Side-chain changes in a nanobody designed against toxin ParE1/3/4

The surface of toxin ParE1/3/4 covered by this nanobody consists of a strand near the target's N terminus and the helices beside it. The strand offers backbone hydrogen-bonding groups and an aromatic side chain, while the helices present a mixture of hydrophobic and polar residues. In the starting design, the binder's CDR1 and CDR2 meet the beginning of the strand, and CDR3 runs along it and onto the helices.

Target sequence: MEYFVKIMPSAQENLEDIIYYIALDSPDRAASFAKDLVASISNTLSTLPEGGAKHKGNIRKISYRGYTAFYRVKKYEKLVEILHFVNLSKPLVNRGIDFERID

Starting nanobody: QLQLVESGGGLVQAGGSMRLSCAASGTSSPKYMGWHRQAPGKQRELVARILGTTTDYDDSVKGRFTISRDNTKNTVYLQMNSLKVEDTAVYYCAASRIPIVGNLFALMYWGQGTQVTVSS

The predicted pose of the binder on its target:
């Protein structure tokens, strides 16, 4: 039973920041990277919603190519909600992200 | 790319039934398909969606509408029963190559729409 995946507004803002940051170095690849990141994580979580490592409470995390998605599973709705995308090894990309605020 | 063609709309009496079809063509098969609708003066809203065997319906159509899919034809269907005047709208087919819902990065593909008019 596959799950739908929703990119929550906070995660969408994170993705926009990631795209902007990558575009400073490689404008042609920023959008394709973001699409690959979203596709890989969503395809995995759709079939394996509880496959990511536990983080805190009901929040799980999963990584792809240096970026980590924080997410929660809504089993009744067959829905995965992605709350944040971060690169924990690059603090400038993560500036302003509130890891304690989980919607 | 991915092209979506809706068919099956038209005029129907309240209490009647209608079946919409949407055929997907292009270089790859969509993973997710669905139906949205837009009534005059309203925003486009989800009606039904299907991903594998998982379906999801707007509350206003549960029990009356059924979404189904023929993967061999890359075609999604919307069976609409017990139609009401408030179901009058342009119905749009939607598809994505990934299981994402919503319009992030224009990952959703849309058909041209088909008019459904329910008369009392």

All structures and binding effects described here are inferred by computation, not observed in experiments. Residues are numbered sequentially along each chain, without an antibody numbering scheme. Each trial makes one change to the parent sequence, meaning the best design up to that point, and is compared with it.

Trial 1. L107E, in CDR3, is predicted to diminish binding greatly. The leucine rests against K35 on a target helix, whereas the glutamate variant cannot be placed on the target with confidence. A salt bridge might seem plausible, but the result suggests that this position needs nonpolar contact with the hydrocarbon stem of the lysine. L107 is retained.

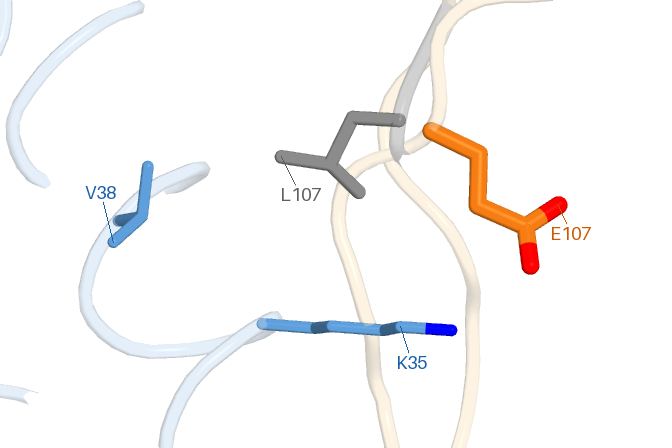
L107E is laid onto the parent's pose, with the old side chain in gray, the new one in orange and target K35 and V38 in blue. The close-ups each come from a single predicted structure, whose polar contacts are dashed; the text counts only contacts that most of the models share.

Trial 2. For G52H, in CDR2, the predicted effect is strongly negative. The glycine only grazes target E2, and no reliable binding geometry emerges with histidine. There may be little room for a ring here, or the loop may need a backbone conformation that glycine adopts most easily. The glycine stays.

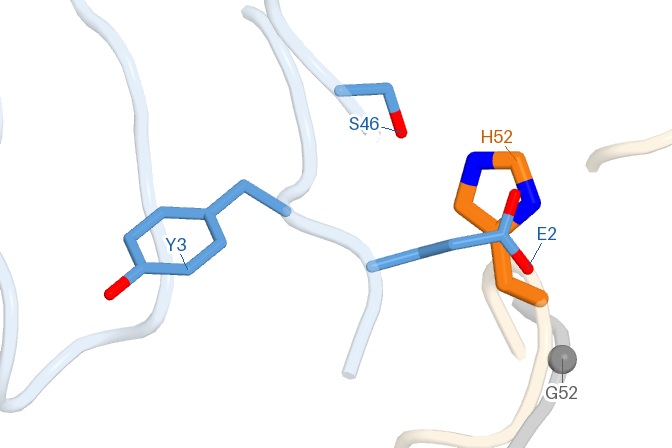
G52H is overlaid on the parent's pose beside target E2, Y3 and S46.

Trial 3. The CDR3 change I100M is expected to reduce affinity sharply. Isoleucine lies between the target's strand (V5, I7) and a helix (V38, S42). Methionine is also hydrophobic, yet it leaves the binder's placement uncertain, perhaps because a flexible, unbranched chain supports the loop less well. The change is discarded.

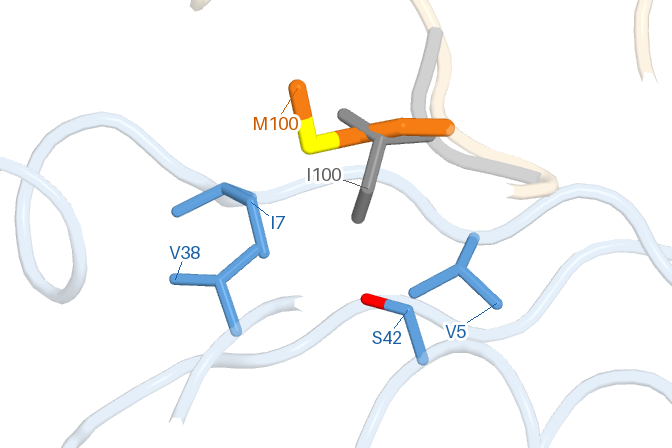
I100M is shown among target V5, I7, V38 and S42.

Trial 4. With R49L, in CDR2, predicted binding is much weaker. The arginine lies against target F4, which binder Y32, L51, T54 and D56 also contact, and the leucine variant yields no dependable complex. Arginine's long chain and flat, charged end can both suit an aromatic ring, and leucine may be unable to replace them. R49 remains.

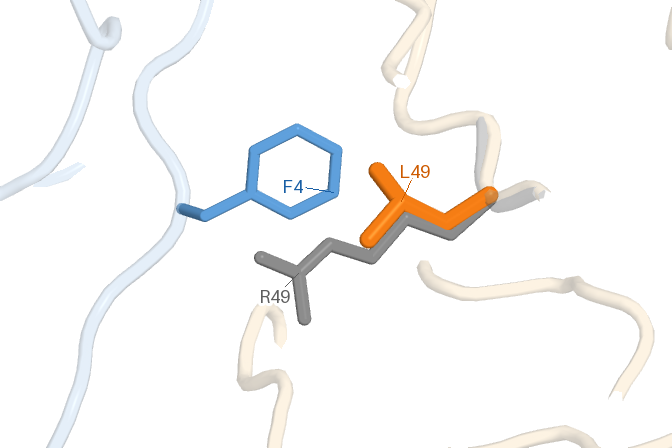
R49L is superimposed on the parent's pose next to target F4.

Trial 5. G102S, in CDR3, is predicted to boost binding greatly. Glycine has no consistent contact with the target, whereas serine touches target I7 and hydrogen-bonds to its backbone. Elsewhere, binder F105 gains contact with target K35, while binder I100 loses its packing against V5, V38 and S42. Extending the hydrogen bonding along the strand appears to outweigh that loss, and the variant becomes the parent sequence.

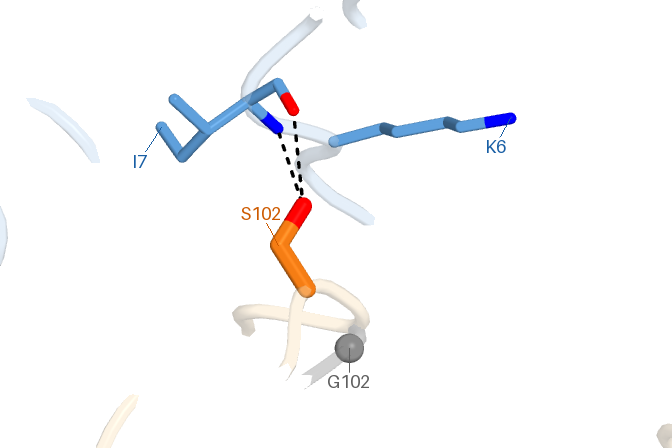
G102S is shown with target K6 and I7.

Trial 6. R49N underperforms the new parent sequence by a wide margin in silico. Arginine's contact with target F4 gives way to a complex that cannot be modelled confidently. Asparagine is polar but short and uncharged, so polarity alone seems no better a substitute than leucine's hydrophobicity. Arginine is kept.

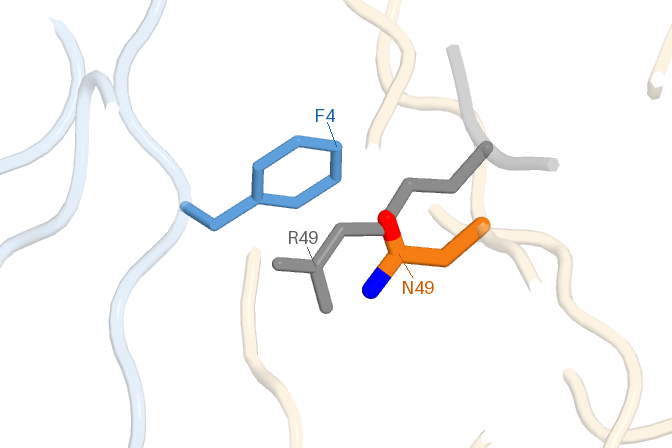
R49N is shown beside target F4.

Trial 7. F105L, in CDR3, is expected to enhance affinity. Phenylalanine contacts L15, I19, A34 and K35 on the target's helices. Leucine keeps only A34 and K35, and binder I100 also loses contact with target I7. The smaller side chain may sit more comfortably, but the contacts do not themselves explain the gain. L105 is carried forward alongside S102.

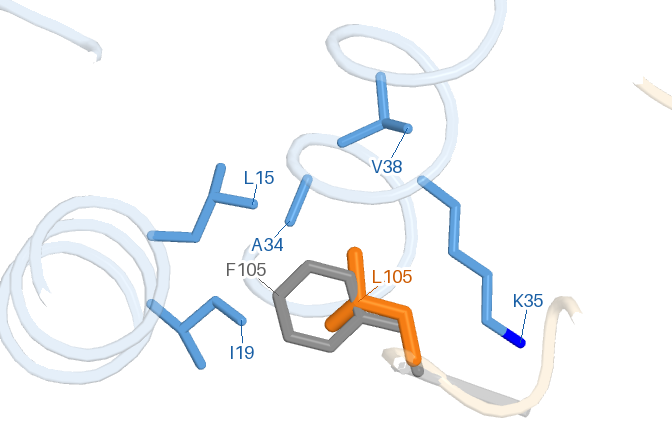
F105L is shown against target L15, I19, A34, K35 and V38.

Trial 8. The predicted effect of L51Y, in CDR2, is strongly negative. In the parent sequence, leucine lies across target E2, Y3 and F4, while the tyrosine variant has no well-defined position on the target. Its larger, rigid ring may not fit against the start of the strand. Leucine stays.

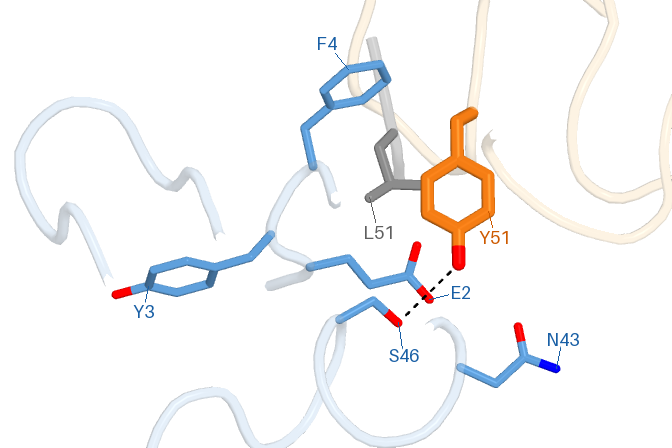
L51Y is shown with target E2, Y3, F4, N43 and S46.

Trial 9. R49L, now made in the presence of S102 and L105, is predicted to diminish binding severely. Arginine still contacts target F4 in the parent sequence, and leucine again gives no trustworthy complex. The CDR3 changes apparently do not compensate for losing it, so R49 is retained.

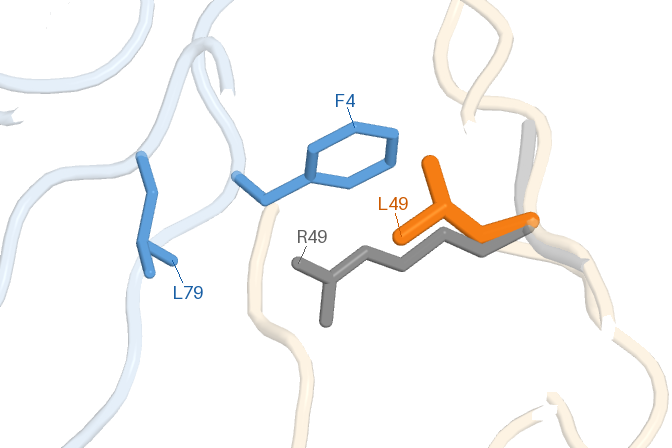
R49L is laid onto the parent's pose near target F4 and L79.

Trial 10. Predicted binding is far weaker with G52R. Arginine presses against target E2, which glycine scarcely reaches. Binder I100 and L104 gain contacts with target I7 and Q12, respectively, while binder I98 loses target V38. These shifts do not readily explain so large a penalty, although together with G52H they suggest that the loop needs glycine's small size or conformational freedom. The change is dropped.

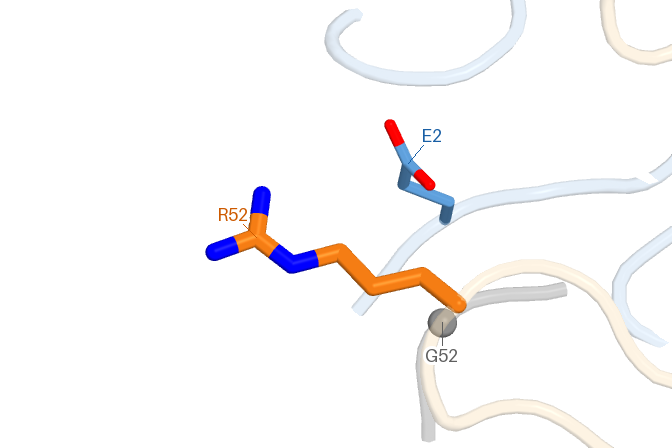
G52R is shown next to target E2.

Trial 11. T55W, in CDR2, is expected to reduce affinity substantially. Threonine makes only glancing contact with target F4, and tryptophan leaves the binding mode unresolved. The bulky indole may disturb the neighbouring binder residues gathered around F4. T55 remains.

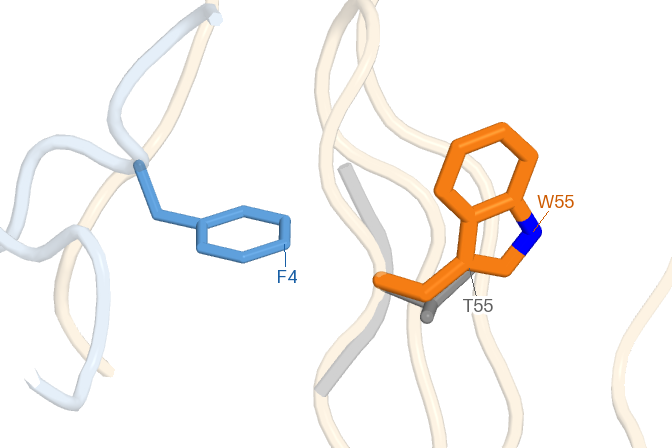
T55W is overlaid on the parent's pose beside target F4.

Trial 12. R49W greatly underperforms the parent sequence in silico. An aromatic side chain could in principle stack on target F4 where arginine lies, but no convincing complex is obtained. Since aliphatic, polar and aromatic replacements all fare poorly, the site probably favors arginine's combination of reach, flexibility and charge. The parent sequence stands.

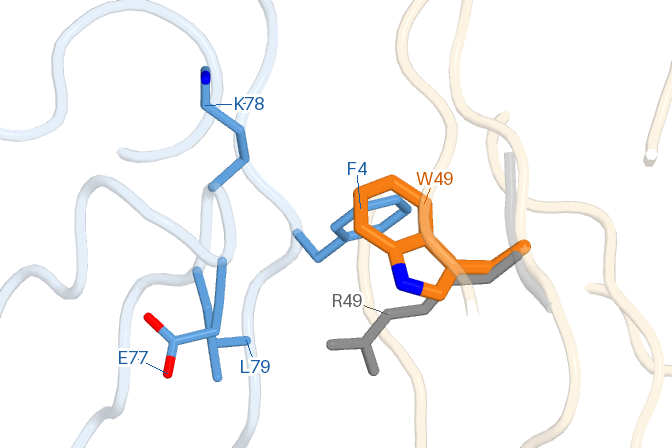
R49W is superimposed on the parent's pose with target F4, E77, K78 and L79.

Trial 13. For P99F, in CDR3, the predicted effect is large and negative. Proline sits against S42, N43 and S46 on a target helix, while its backbone hydrogen-bonds to that of target V5. The phenylalanine variant cannot be positioned reliably, possibly because it both crowds the helix and removes proline's constraint on the loop. Proline is kept.

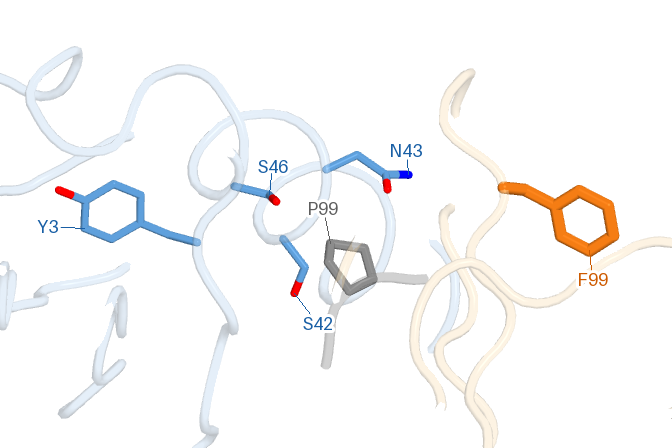
P99F is laid onto the parent's pose among target Y3, S42, N43 and S46.

Trial 14. With A106G, in CDR3, predicted binding is stronger. Neither residue touches the target consistently, so the contacts offer no explanation. Glycine may let the loop turn more easily between binder L105 and L107, both of which face a target helix. G106 joins S102 and L105 in the parent sequence.

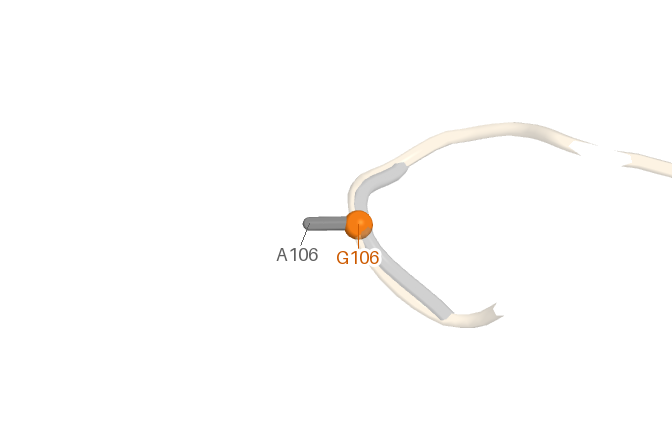
A106G is shown with no target residue near enough to be drawn.

Trial 15. S102R is predicted to diminish binding sharply. Serine lies against target I7 and bonds to its backbone, whereas the arginine variant has no dependable placement. Given that serine also outperforms glycine in silico, this position seems to suit a small hydrogen-bonding group while lacking room for a long side chain. S102 stays.

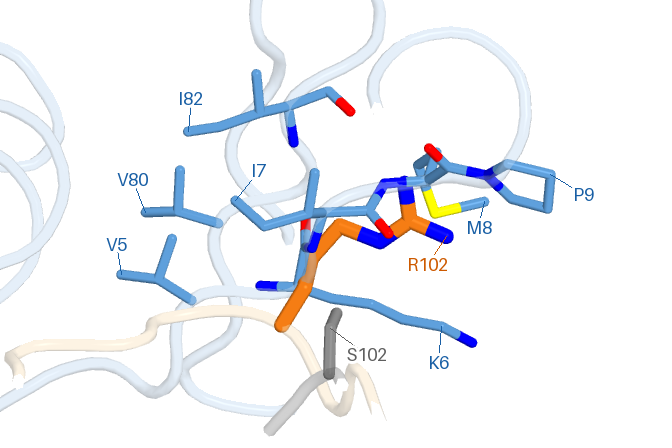
S102R is overlaid on the parent's pose near target V5, K6, I7, M8, P9, V80 and I82.

Trial 16. I100W is expected to reduce affinity greatly. In the current parent sequence, isoleucine only brushes target V5, V38 and S42, yet tryptophan leaves the complex uncertain. Light contact need not imply spare room, and, as with I100M, a compact branched side chain may matter for the shape of the loop. Isoleucine is retained.

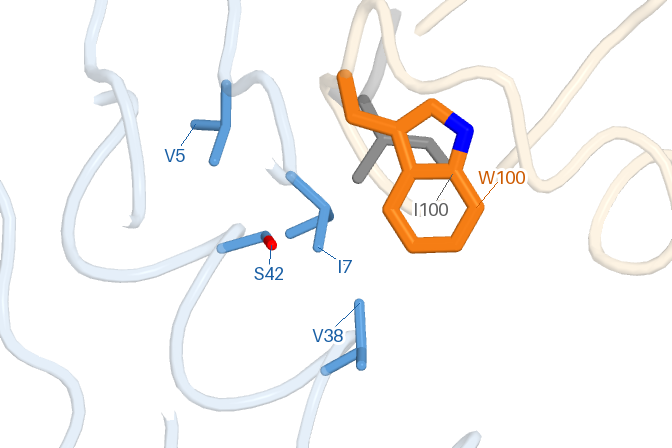
I100W is shown among target V5, I7, V38 and S42.

Trial 17. V101S, in CDR3, makes predicted binding much weaker. Valine contacts target F4 and K6 and forms a backbone-to-backbone hydrogen bond with V5. Serine keeps that bond and adds another to the V5 backbone, but loses the packing on either side. The new bond, even with a contact gained between binder L104 and target Q12, seems not to repay the lost nonpolar surface. The change is rejected.

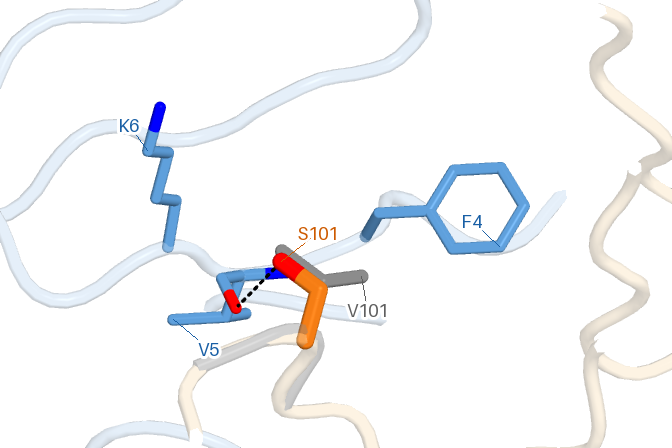
V101S is shown along target F4, V5 and K6.

Trial 18. L51N underperforms in silico, though less severely than L51Y. Asparagine preserves leucine's contacts with target E2 and F4, and exchanges packing against Y3 for hydrogen bonds to the Y3 backbone and to target S46. Its similar size probably lets it fit, but these bonds may not offset the cost of removing water from an amide. L51 remains.

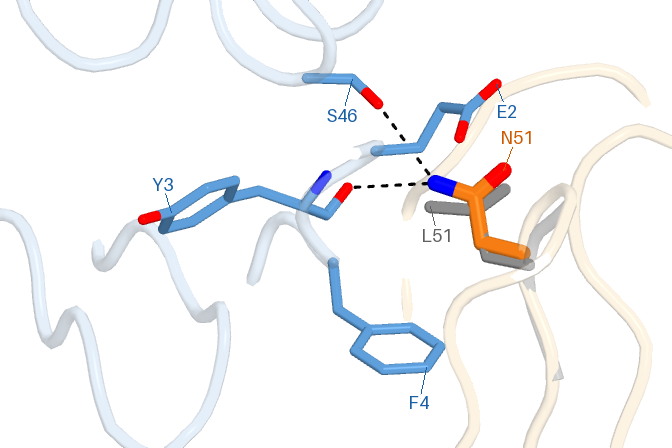
L51N is shown with target E2, Y3, F4 and S46.

Trial 19. The predicted effect of V101M is strongly negative. Methionine retains valine's backbone bond to target V5 and its contact with K6, but no longer engages F4. Serine loses F4 too, which suggests that valine's short, branched shape matters for meeting this ring. Valine is kept.

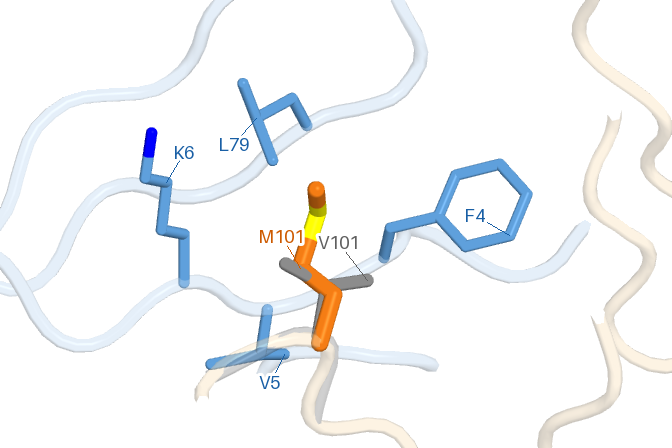
V101M is shown beside target F4, V5, K6 and L79.

The best design overall combines G102S, F105L and A106G. Its interface is modelled with confidence, and its predicted binding is much stronger than that of the starting nanobody.

Final nanobody: QLQLVESGGGLVQAGGSMRLSCAASGTSSPKYMGWHRQAPGKQRELVARILGTTTDYDDSVKGRFTISRDNTKNTVYLQMNSLKVEDTAVYYCAASRIPIVSNLLGLMYWGQGTQVTVSS

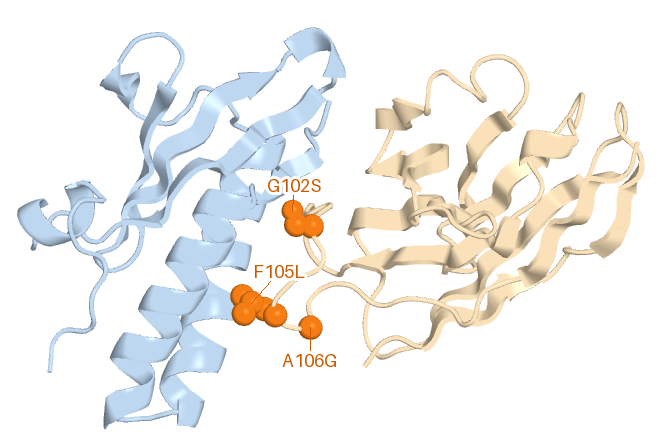
The whole final complex is shown with the target in pale blue, the binder in pale orange and the side chains that differ from the start as orange spheres.

For this target, the predictions favor a binder that follows the N-terminal strand closely. Binder P99 and V101 hydrogen-bond through their backbones to target V5, and S102 extends the bonding to I7. The preferred side chains are a rigid proline at 99, compact branched hydrophobic residues at 100 and 101, and a small hydroxyl-bearing residue at 102.

Target F4 is surrounded by binder Y32, R49, L51, T54, D56 and V101. Among the residues tried in this region, the predictions favor arginine at 49, leucine at 51, glycine at 52 and threonine at 55. Against the target helix bearing A34, K35 and V38, they favor leucines at binder positions 105 and 107, with glycine between them.

The predictions argue against adding bulk along the strand or in CDR2, replacing R49, and putting an acidic residue at 107 merely because a lysine is near. They also disfavor trading fitted nonpolar contacts for extra hydrogen bonds at binder positions 51 and 101.